The target is VHS1022 protein, with the sequence: MFNVQIINARNLAKKGANLVSTAQINNANRETLESVVKLADRAQELYAIVKESEGGEIPANIKSFIRNADNLRKDYSARAIDPAYSRPERATFETLGNDLSVIVRLAAEIK

The starting nanobody, numbered sequentially rather than by an antibody scheme, was: EVQLVESGGGLVQAGGSLRLSCVASGITLSTFLNAWYRQPPGNERDWVATILGEFTFYADSVKGRFTVSRDNAKNTLYLQMNSLEPEDTATYYCWDYGHSIWGQGTLVTVSS

Here is the predicted structure of the unmutated complex.
């Protein structure tokens, strides 16, 4: 039973790290890269907490993580349809927003 | 002071291998996103590989040939490059997210 929480936290951390690589390969601007790196770092912290407790501790900051991830998702979804951005920029925001939807869902499984 | 120093570049024939090193001082790599970028002659800097925690990611052009790794005890990031191709010719850079700095780079030249 305790291994399920470790697996879930690991999957979250992996998806968070992958979000960064997606931003890198798409040449996301500095602000975007900084935001996704910060989120990925927090996912690493959540994983460390769950792993250190051998799956017995729900990280205290999980709710704020979900809120921050969902706020980024909403922001990027809005930018993906904003004509102020170029077509390549909008495509990048759409991809990142889709990845963030998965991150929100994965984080919700840590309980 | 914060510093990243790359080494291990050189001239190698196609099909060969090289191992690049990036030694950090003034920071601890276990607290940073570690990445390799490269700048081919006359081109923009391209992302190559990322390591964050236990996870690694690679550009499609290097996947299966390059391996990024980290030795936290030596505060060193590595890039193992196998099956090198002429299009891998570039200056390779370590990137430090937290201080927005690059090392001086190490030149890799792959001859055909």
């Amino acid at each position: 039973m305790f291994n399920v929480q470790i697996i879930n936290a690991r999957n979250l951390a992996k998806k968070g790290a992958n979000l960064v690589s997606t931003a890198q390969i798409n040449n996301a601007n500095r602000e975007t890269l900084e935001s996704v790196v910060k989120l990925a770092d927090r996912a690493q912290e959540l994983y460390a907490i769950v792993k250190e407790s051998e799956g017995g501790e729900i990280p205290a900051n999980i709710k704020s993580f979900i809120r921050n991830a969902d706020n980024l998702r909403k922001d990027y979804s809005a930018r993906a349809i904003d004509p102020a951005y170029s077509r390549p920029e909008r495509a990048t925001f759409e991809t990142l927003g889709n990845d963030l939807s998965v991150i929100v869902r994965l984080a919700a499984e840590i309980k | 002071e914060v510093q990243l120093v790359e080494s291990g570049g050189g001239l190698v024939q196609a099909g060969g291998s090289l191992r690049l090193s990036c030694v950090a001082s003034g920071i601890t790599l276990s607290t940073f996103l570690n990445a390799w970028y490269r700048q081919p002659p006359g081109n923009e800097r391209d992302w190559v590989a990322t390591i964050l925690g236990e996870f690694t990611f690679y550009a499609d052009s290097v996947k299966g040939r390059f391996t990024v790794s980290r030795d936290n005890a030596k505060n060193t990031l590595y890039l193992q490059m196998n099956s090198l191709e002429p299009e891998d010719t570039a200056t390779y850079y370590c990137w430090d997210y937290g201080h927005s700095i690059w090392g001086q780079g190490t030149l890799v030249t792959v001859s055909s």

Every structure and effect on binding here was computed, not measured, and reflects how a structure prediction model judged the interface.

The first mutant, E54W+F55E, changed two neighbors in the nanobody's CDR2 loop. E54 had formed a salt bridge with target R10 and leaned on target Y47 with a hydrogen bond, while F55 had covered target R10, A13, K14 and A17. The pair was predicted to diminish binding, so the starting sequence remained the working design. The mutant could not be placed reliably, leaving its contacts unknown.

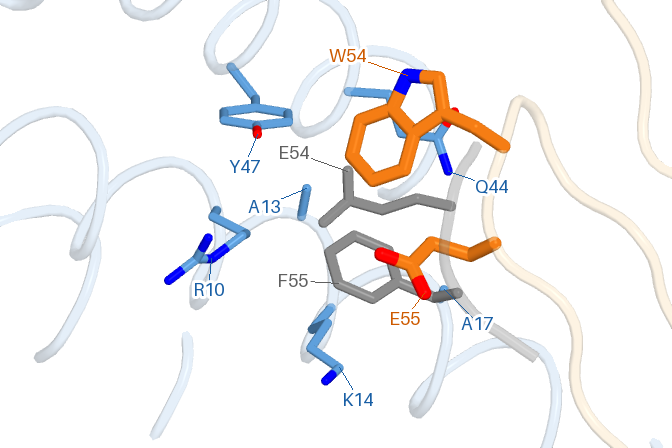
E54W+F55E near target R10, K14 and Y47, with old side chains in gray, new ones in orange and target residues in blue. Here and below, any dashes link polar atoms that lie close in one sampled model; the description keeps to bonds found in a majority of the models.

L52V+F55G shortened L52, which had rested against target A17 and Q44, and removed the F55 ring from the R10 to A17 stretch of target helix. Predicted affinity fell. No trustworthy arrangement emerged; lost nonpolar surface is a plausible cause, though neither mutation can be blamed alone.

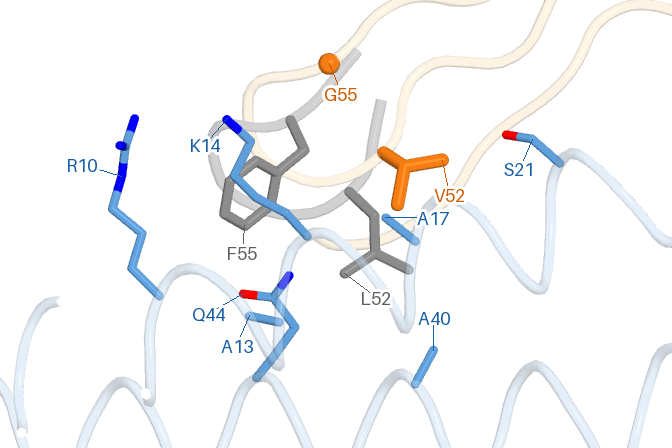
L52V+F55G beside target A13, A17, A40 and Q44.

F55Y added just a hydroxyl to the ring lying over target A13 and A17. The calculation disfavored it. With the binding geometry uncertain, one can only infer that a patch of alanines and the carbon stems of arginine and lysine has little room for an added polar group.

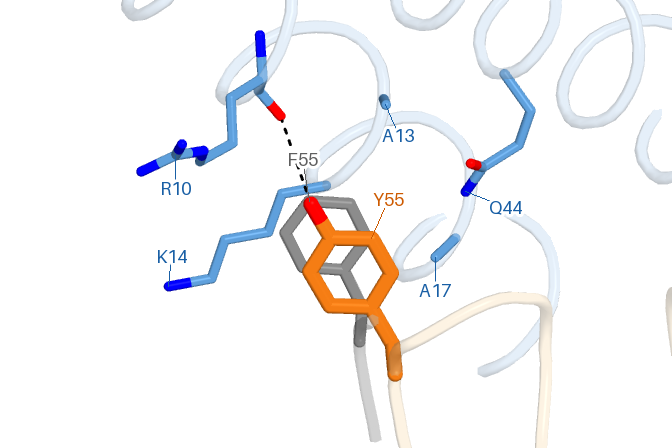
F55Y with target R10, A13, K14 and A17.

E54D+F55D put aspartates in place of both the glutamate paired with target R10 and the adjacent ring on the target helix. This was predicted to be severely damaging. The model gave no dependable complex. A shorter acid may struggle to reach R10, and aspartate offers little of phenylalanine's greasy surface.

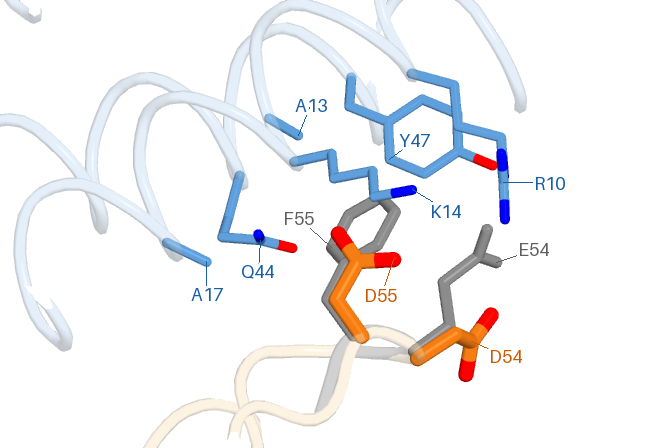
E54D+F55D laid onto the earlier design's pose, near target R10, A13, K14 and Y47.

F55R+Y97N replaced two aromatic residues, F55 on the target's alanine patch and Y97 in CDR3, which had touched target V37. Predicted affinity fell steeply. New contacts could not be assigned, but making two packing residues polar at once probably weakened the hydrophobic fit.

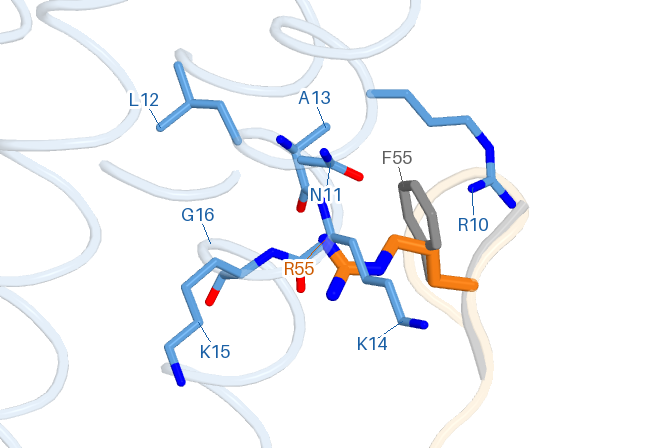
F55R laid onto the earlier design's pose, alongside target R10 through G16.

Y97K traded the ring against target V37 for a flexible, positively charged chain. It was predicted to destabilize the complex. The nanobody's position became uncertain, perhaps because lysine is a poorer partner for a nonpolar valine than a flat ring is.

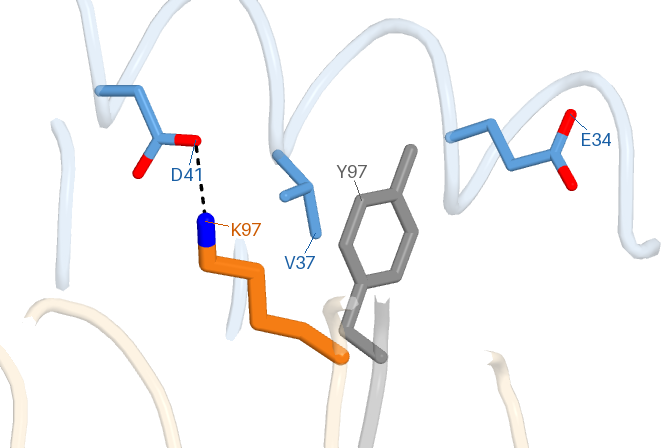
Y97K near target E34, V37 and D41.

G53D+F55E introduced acids at G53, which had only grazed target Q44, and at F55, over the target's alanine patch. The calculation strongly disfavored the pair. There was no reliable structure to inspect, but three consecutive acids in CDR2 could repel one another while leaving that patch poorly covered.

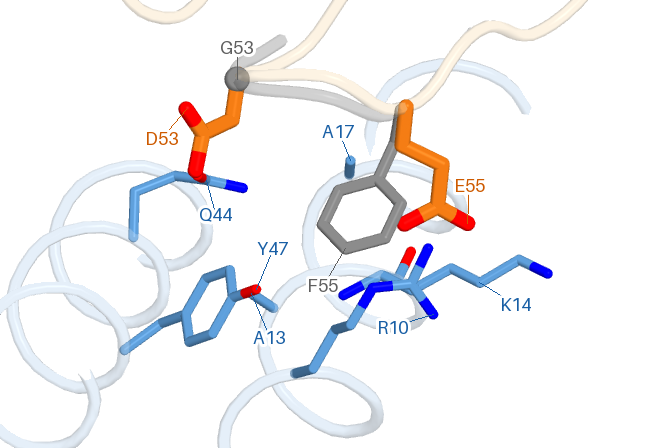
G53D+F55E laid onto the earlier design's pose, near target R10, A17 and Q44.

L52Y placed a larger, aromatic side chain where leucine had met target A17 and Q44. Predicted affinity rose sharply, and this became the working design. Y52 kept both contacts, reached target A40 and hydrogen bonded to the side chain and backbone of target D41. Elsewhere, binder Y97 picked up target L33, while the binder's own L33 left target V37. The added reach and polar anchoring probably accounted for the gain.

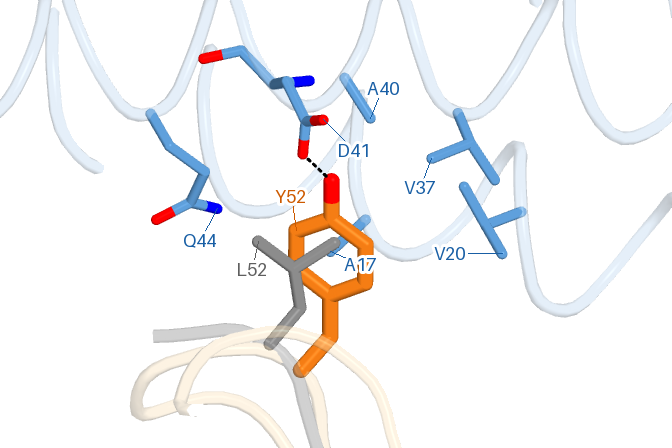
L52Y among target A17, A40, D41 and Q44.

T50L+W95L put leucines at T50, a hydrogen bond partner of target Q24, and at W95, which had lain against target L33. The mutant was predicted to be highly damaging and was dropped. L50 merely brushed target V20 and Q24, and L95 made no lasting contact. Binder W47 also lost its packing against target S21 and Q24, as did E54 against target Y47. Either the missing hydroxyl or the missing indole could have loosened the interface.

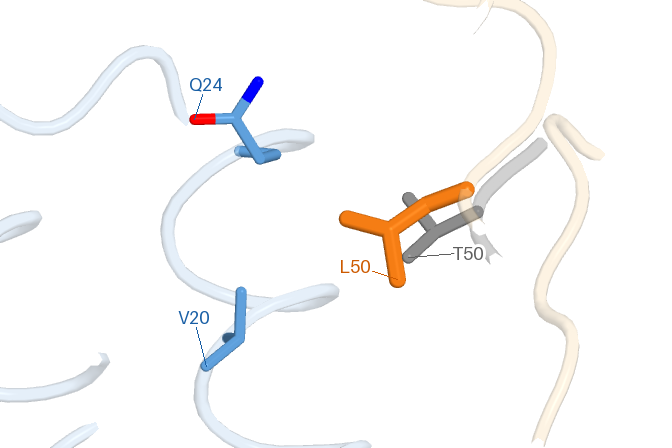
T50L next to target V20 and Q24.

Y52V+S100N exchanged the tyrosine spanning target A17, A40, D41 and Q44 for valine, and altered a CDR3 serine with no stable target contact. The combination was predicted to be advantageous, and both mutations entered the working design. V52 retained only A17, and N100 lightly touched target R30. Binder F32 gained target V37, A40 and D41, while W95 and Y97 let go of target L33. The smaller valine may have let F32 take over the surface that tyrosine had occupied, although its effect cannot be separated from that of S100N.

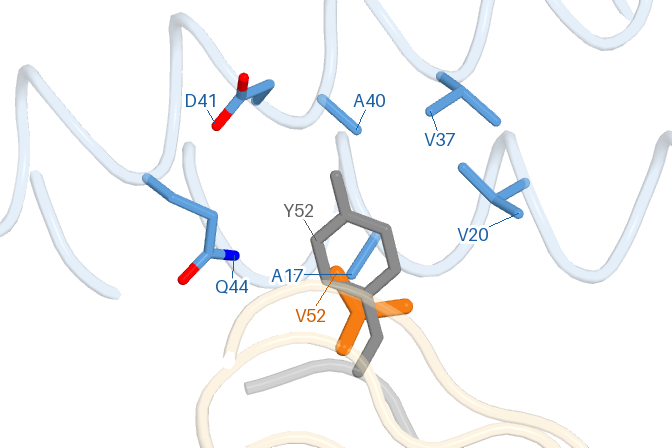
Y52V with target A17, V37, A40 and D41.

F32L swapped out the CDR1 ring that now lay across target V37, A40, D41 and Q44. It was predicted to be tolerated, with essentially no change, and the working design kept F32. Leucine held on to D41 alone, so the contacts do not explain why the cost was negligible.

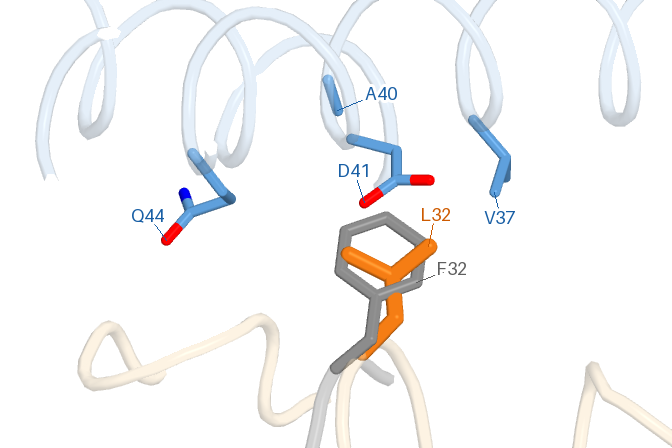
F32L facing target V37, A40, D41 and Q44.

F55P substituted proline for the phenylalanine covering target R10, A13, K14 and A17. It was predicted to diminish binding greatly. The model settled on no convincing placement. Proline both removes the aromatic face and restricts the backbone, so it may have distorted the loop as well as uncovering the patch.

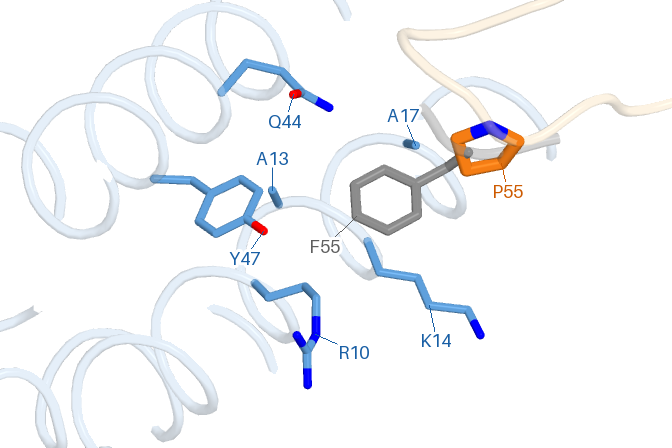
F55P near target R10, A13, K14 and A17.

V52L+F55I restored leucine where valine had touched target A17, and put isoleucine in place of the ring on the neighboring helix surface. The pair was predicted to destabilize the complex severely, and its contacts could not be determined. Because the starting design had accommodated L52, suspicion falls on F55I, suggesting without proving that hydrophobicity alone cannot replace a flat ring.

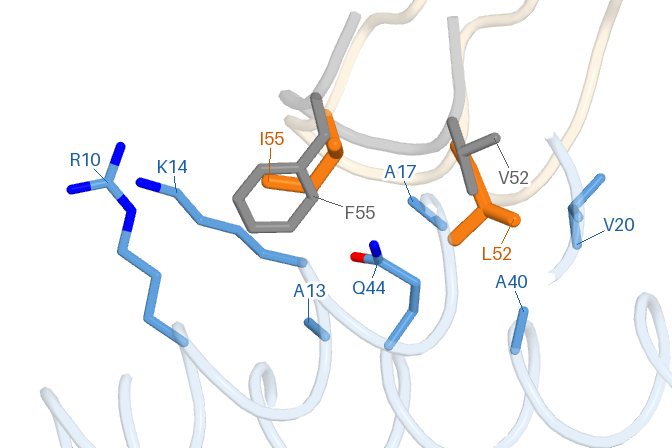
V52L+F55I beside target A13, A17, V20 and Q44.

T50S removed a methyl group from the threonine that both pressed against and hydrogen bonded to target Q24. The calculation strongly favored it, and it joined the working design. S50 kept the hydrogen bond, V52 reached target V20, and the backbones of V52 and E54 formed hydrogen bonds with target Q44. Binder L33 lost target V37, and E54 gave up its salt bridge to target R10. Trimming bulk while keeping the hydroxyl probably let CDR2 settle more snugly.

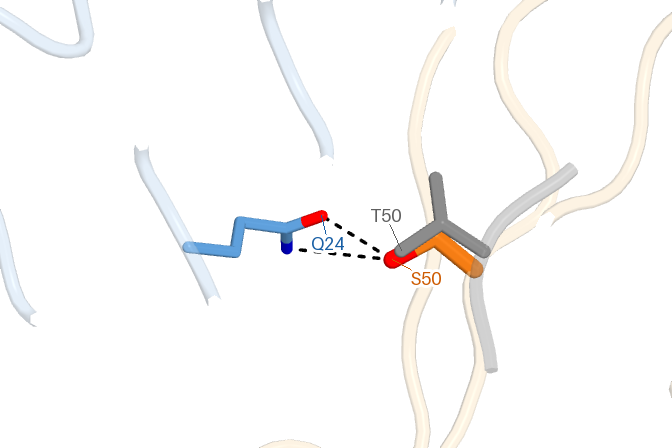
T50S next to target Q24.

N34S+F57N changed N34 in CDR1, which had no persistent target contact, and F57, which had rested on target A17, N18 and S21. Predicted affinity stayed about level, and neither mutation was kept. S34 remained unengaged, while N57 hydrogen bonded to N18, S21 and the backbone of A17 and still sat against S21. These polar bonds may have compensated for the lost ring.

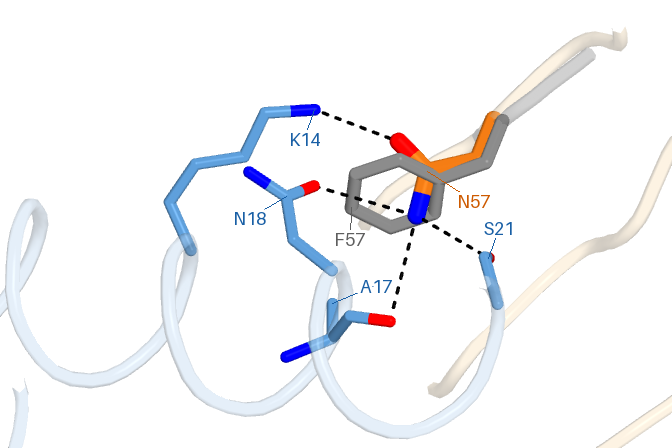
F57N with target K14, A17, N18 and S21.

G98K added a long, charged side chain at a CDR3 glycine that had made no regular contact with the target. It was predicted to be neutral and was not carried forward. The lysine found no steady partner either, which probably explains the indifference.

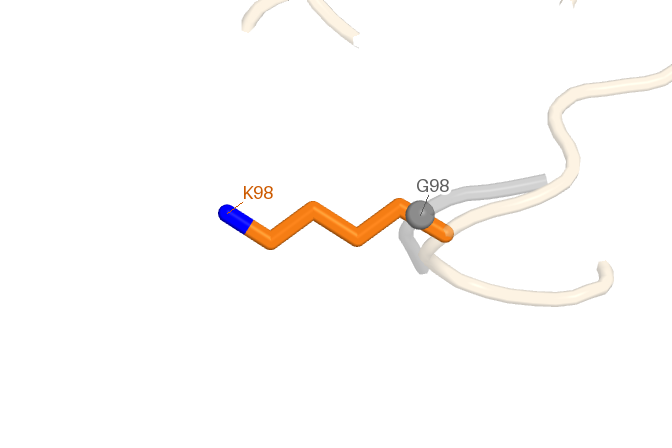
G98K, with no target residue close enough to be drawn.

G53T+W95I introduced branched side chains at the glycine skimming target Q44 and the tryptophan that again lay against target L33. Predicted affinity dropped sharply. No credible binding mode was found. Threonine might strain a turn suited to glycine, and isoleucine might fall short of L33, but the two effects were not separated.

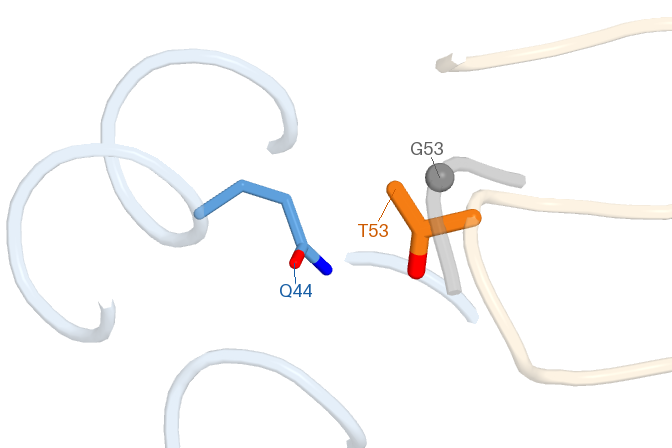
G53T beside target Q44.

G53H+F57Y enlarged the same glycine near target Q44 and added a hydroxyl to the ring on target A17, N18 and S21. The calculation heavily disfavored this mutant. H53 pressed against Q44, and Y57 kept the old contacts while adding hydrogen bonds to the target backbone at K14 and N18. E54 regained its salt bridge to target R10. However, binder F32 lost target Q44, V52 lost target V20, and W47 lost its hydrogen bond to target Q24. The added bulk may have bought local contacts at the expense of the wider fit.

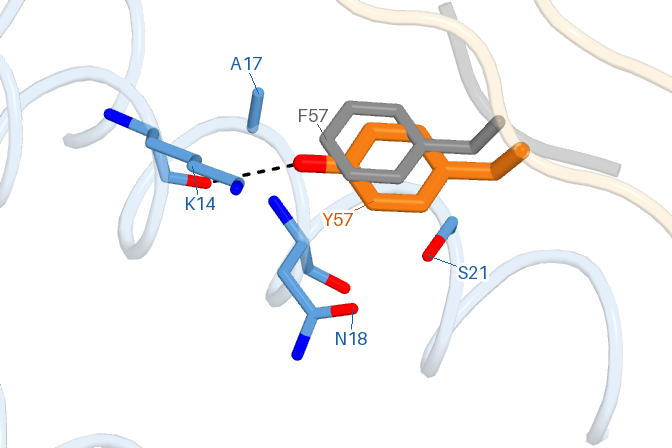
F57Y near target K14, A17, N18 and S21.

F32L was tried again, now alongside S50, replacing the ring that still spanned target V37, A40, D41 and Q44. This time it was predicted to diminish binding, so F32 stayed. L32 touched only V37 and D41. Binder E54 recovered its salt bridge to target R10 but lost its backbone hydrogen bond to Q44 and its packing against target Y47. Since the same mutation had been tolerated earlier, the ring may matter chiefly in supporting the CDR2 arrangement that came with S50.

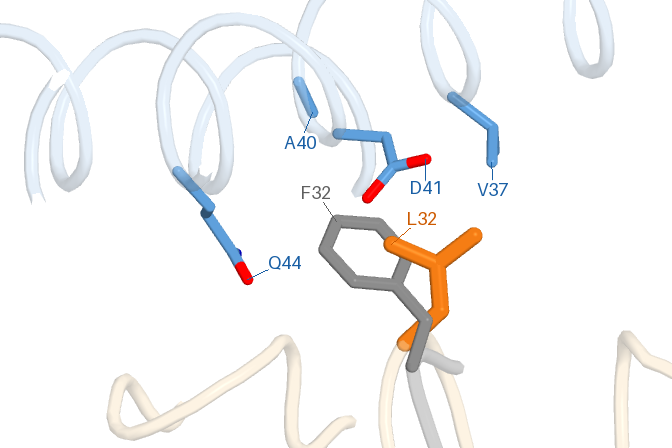
F32L among target V37, A40, D41 and Q44.

The best design overall carried T50S+L52V+S100N, with a confidently modelled interface and predicted binding far better than at the start. Its sequence was: EVQLVESGGGLVQAGGSLRLSCVASGITLSTFLNAWYRQPPGNERDWVASIVGEFTFYADSVKGRFTVSRDNAKNTLYLQMNSLEPEDTATYYCWDYGHNIWGQGTLVTVSS

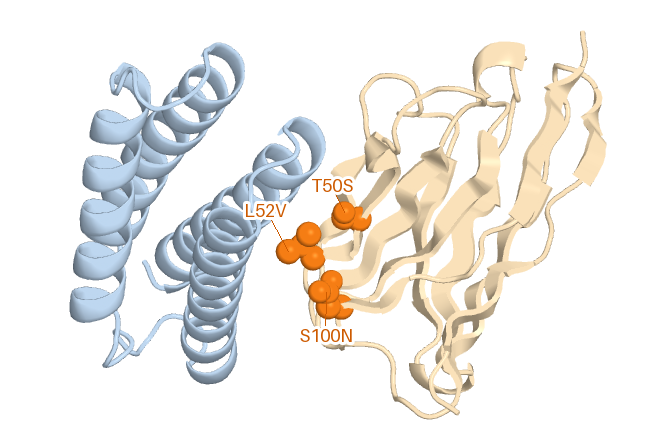
The whole final complex, with the target in pale blue, the binder in pale orange and the side chains that differ from the start as orange spheres.

For this target, the predictions favor a binder that lays aromatic rings on the helical surface and anchors them with hydrogen bonds to two glutamines, target Q24 and Q44. The clearest preference is for phenylalanine at binder position 55, over target R10, A13, K14 and A17. Every mutant that replaced it was disfavored, although only tyrosine was tested alone. Around target Q24, the calculations favor a small hydroxyl side chain, serine, at position 50. Framework residues Y37 and W47 also hydrogen bond there, but were never varied.

At position 52, the favored options were a tyrosine reaching target D41 or, better still when paired with S100N, a compact valine, with binder F32 covering target V37, A40 and D41. In the best design, the CDR2 backbone bonded to target Q44, and E54 formed a salt bridge with target K51, so the original link to R10 appears dispensable. Binder W95 and Y97 supplied large rings for the surface around target L33 and V37. There seems to be more freedom at position 57, where asparagine was tolerated together with N34S, and at position 98, which accepted lysine.

The predictions argue against replacing F55, putting lysine at 97 or trimming F32 to leucine once S50 is present. On the less direct evidence of paired mutations, they also discourage leucine at 50, a side chain larger than glycine at 53 and an aliphatic substitute for W95.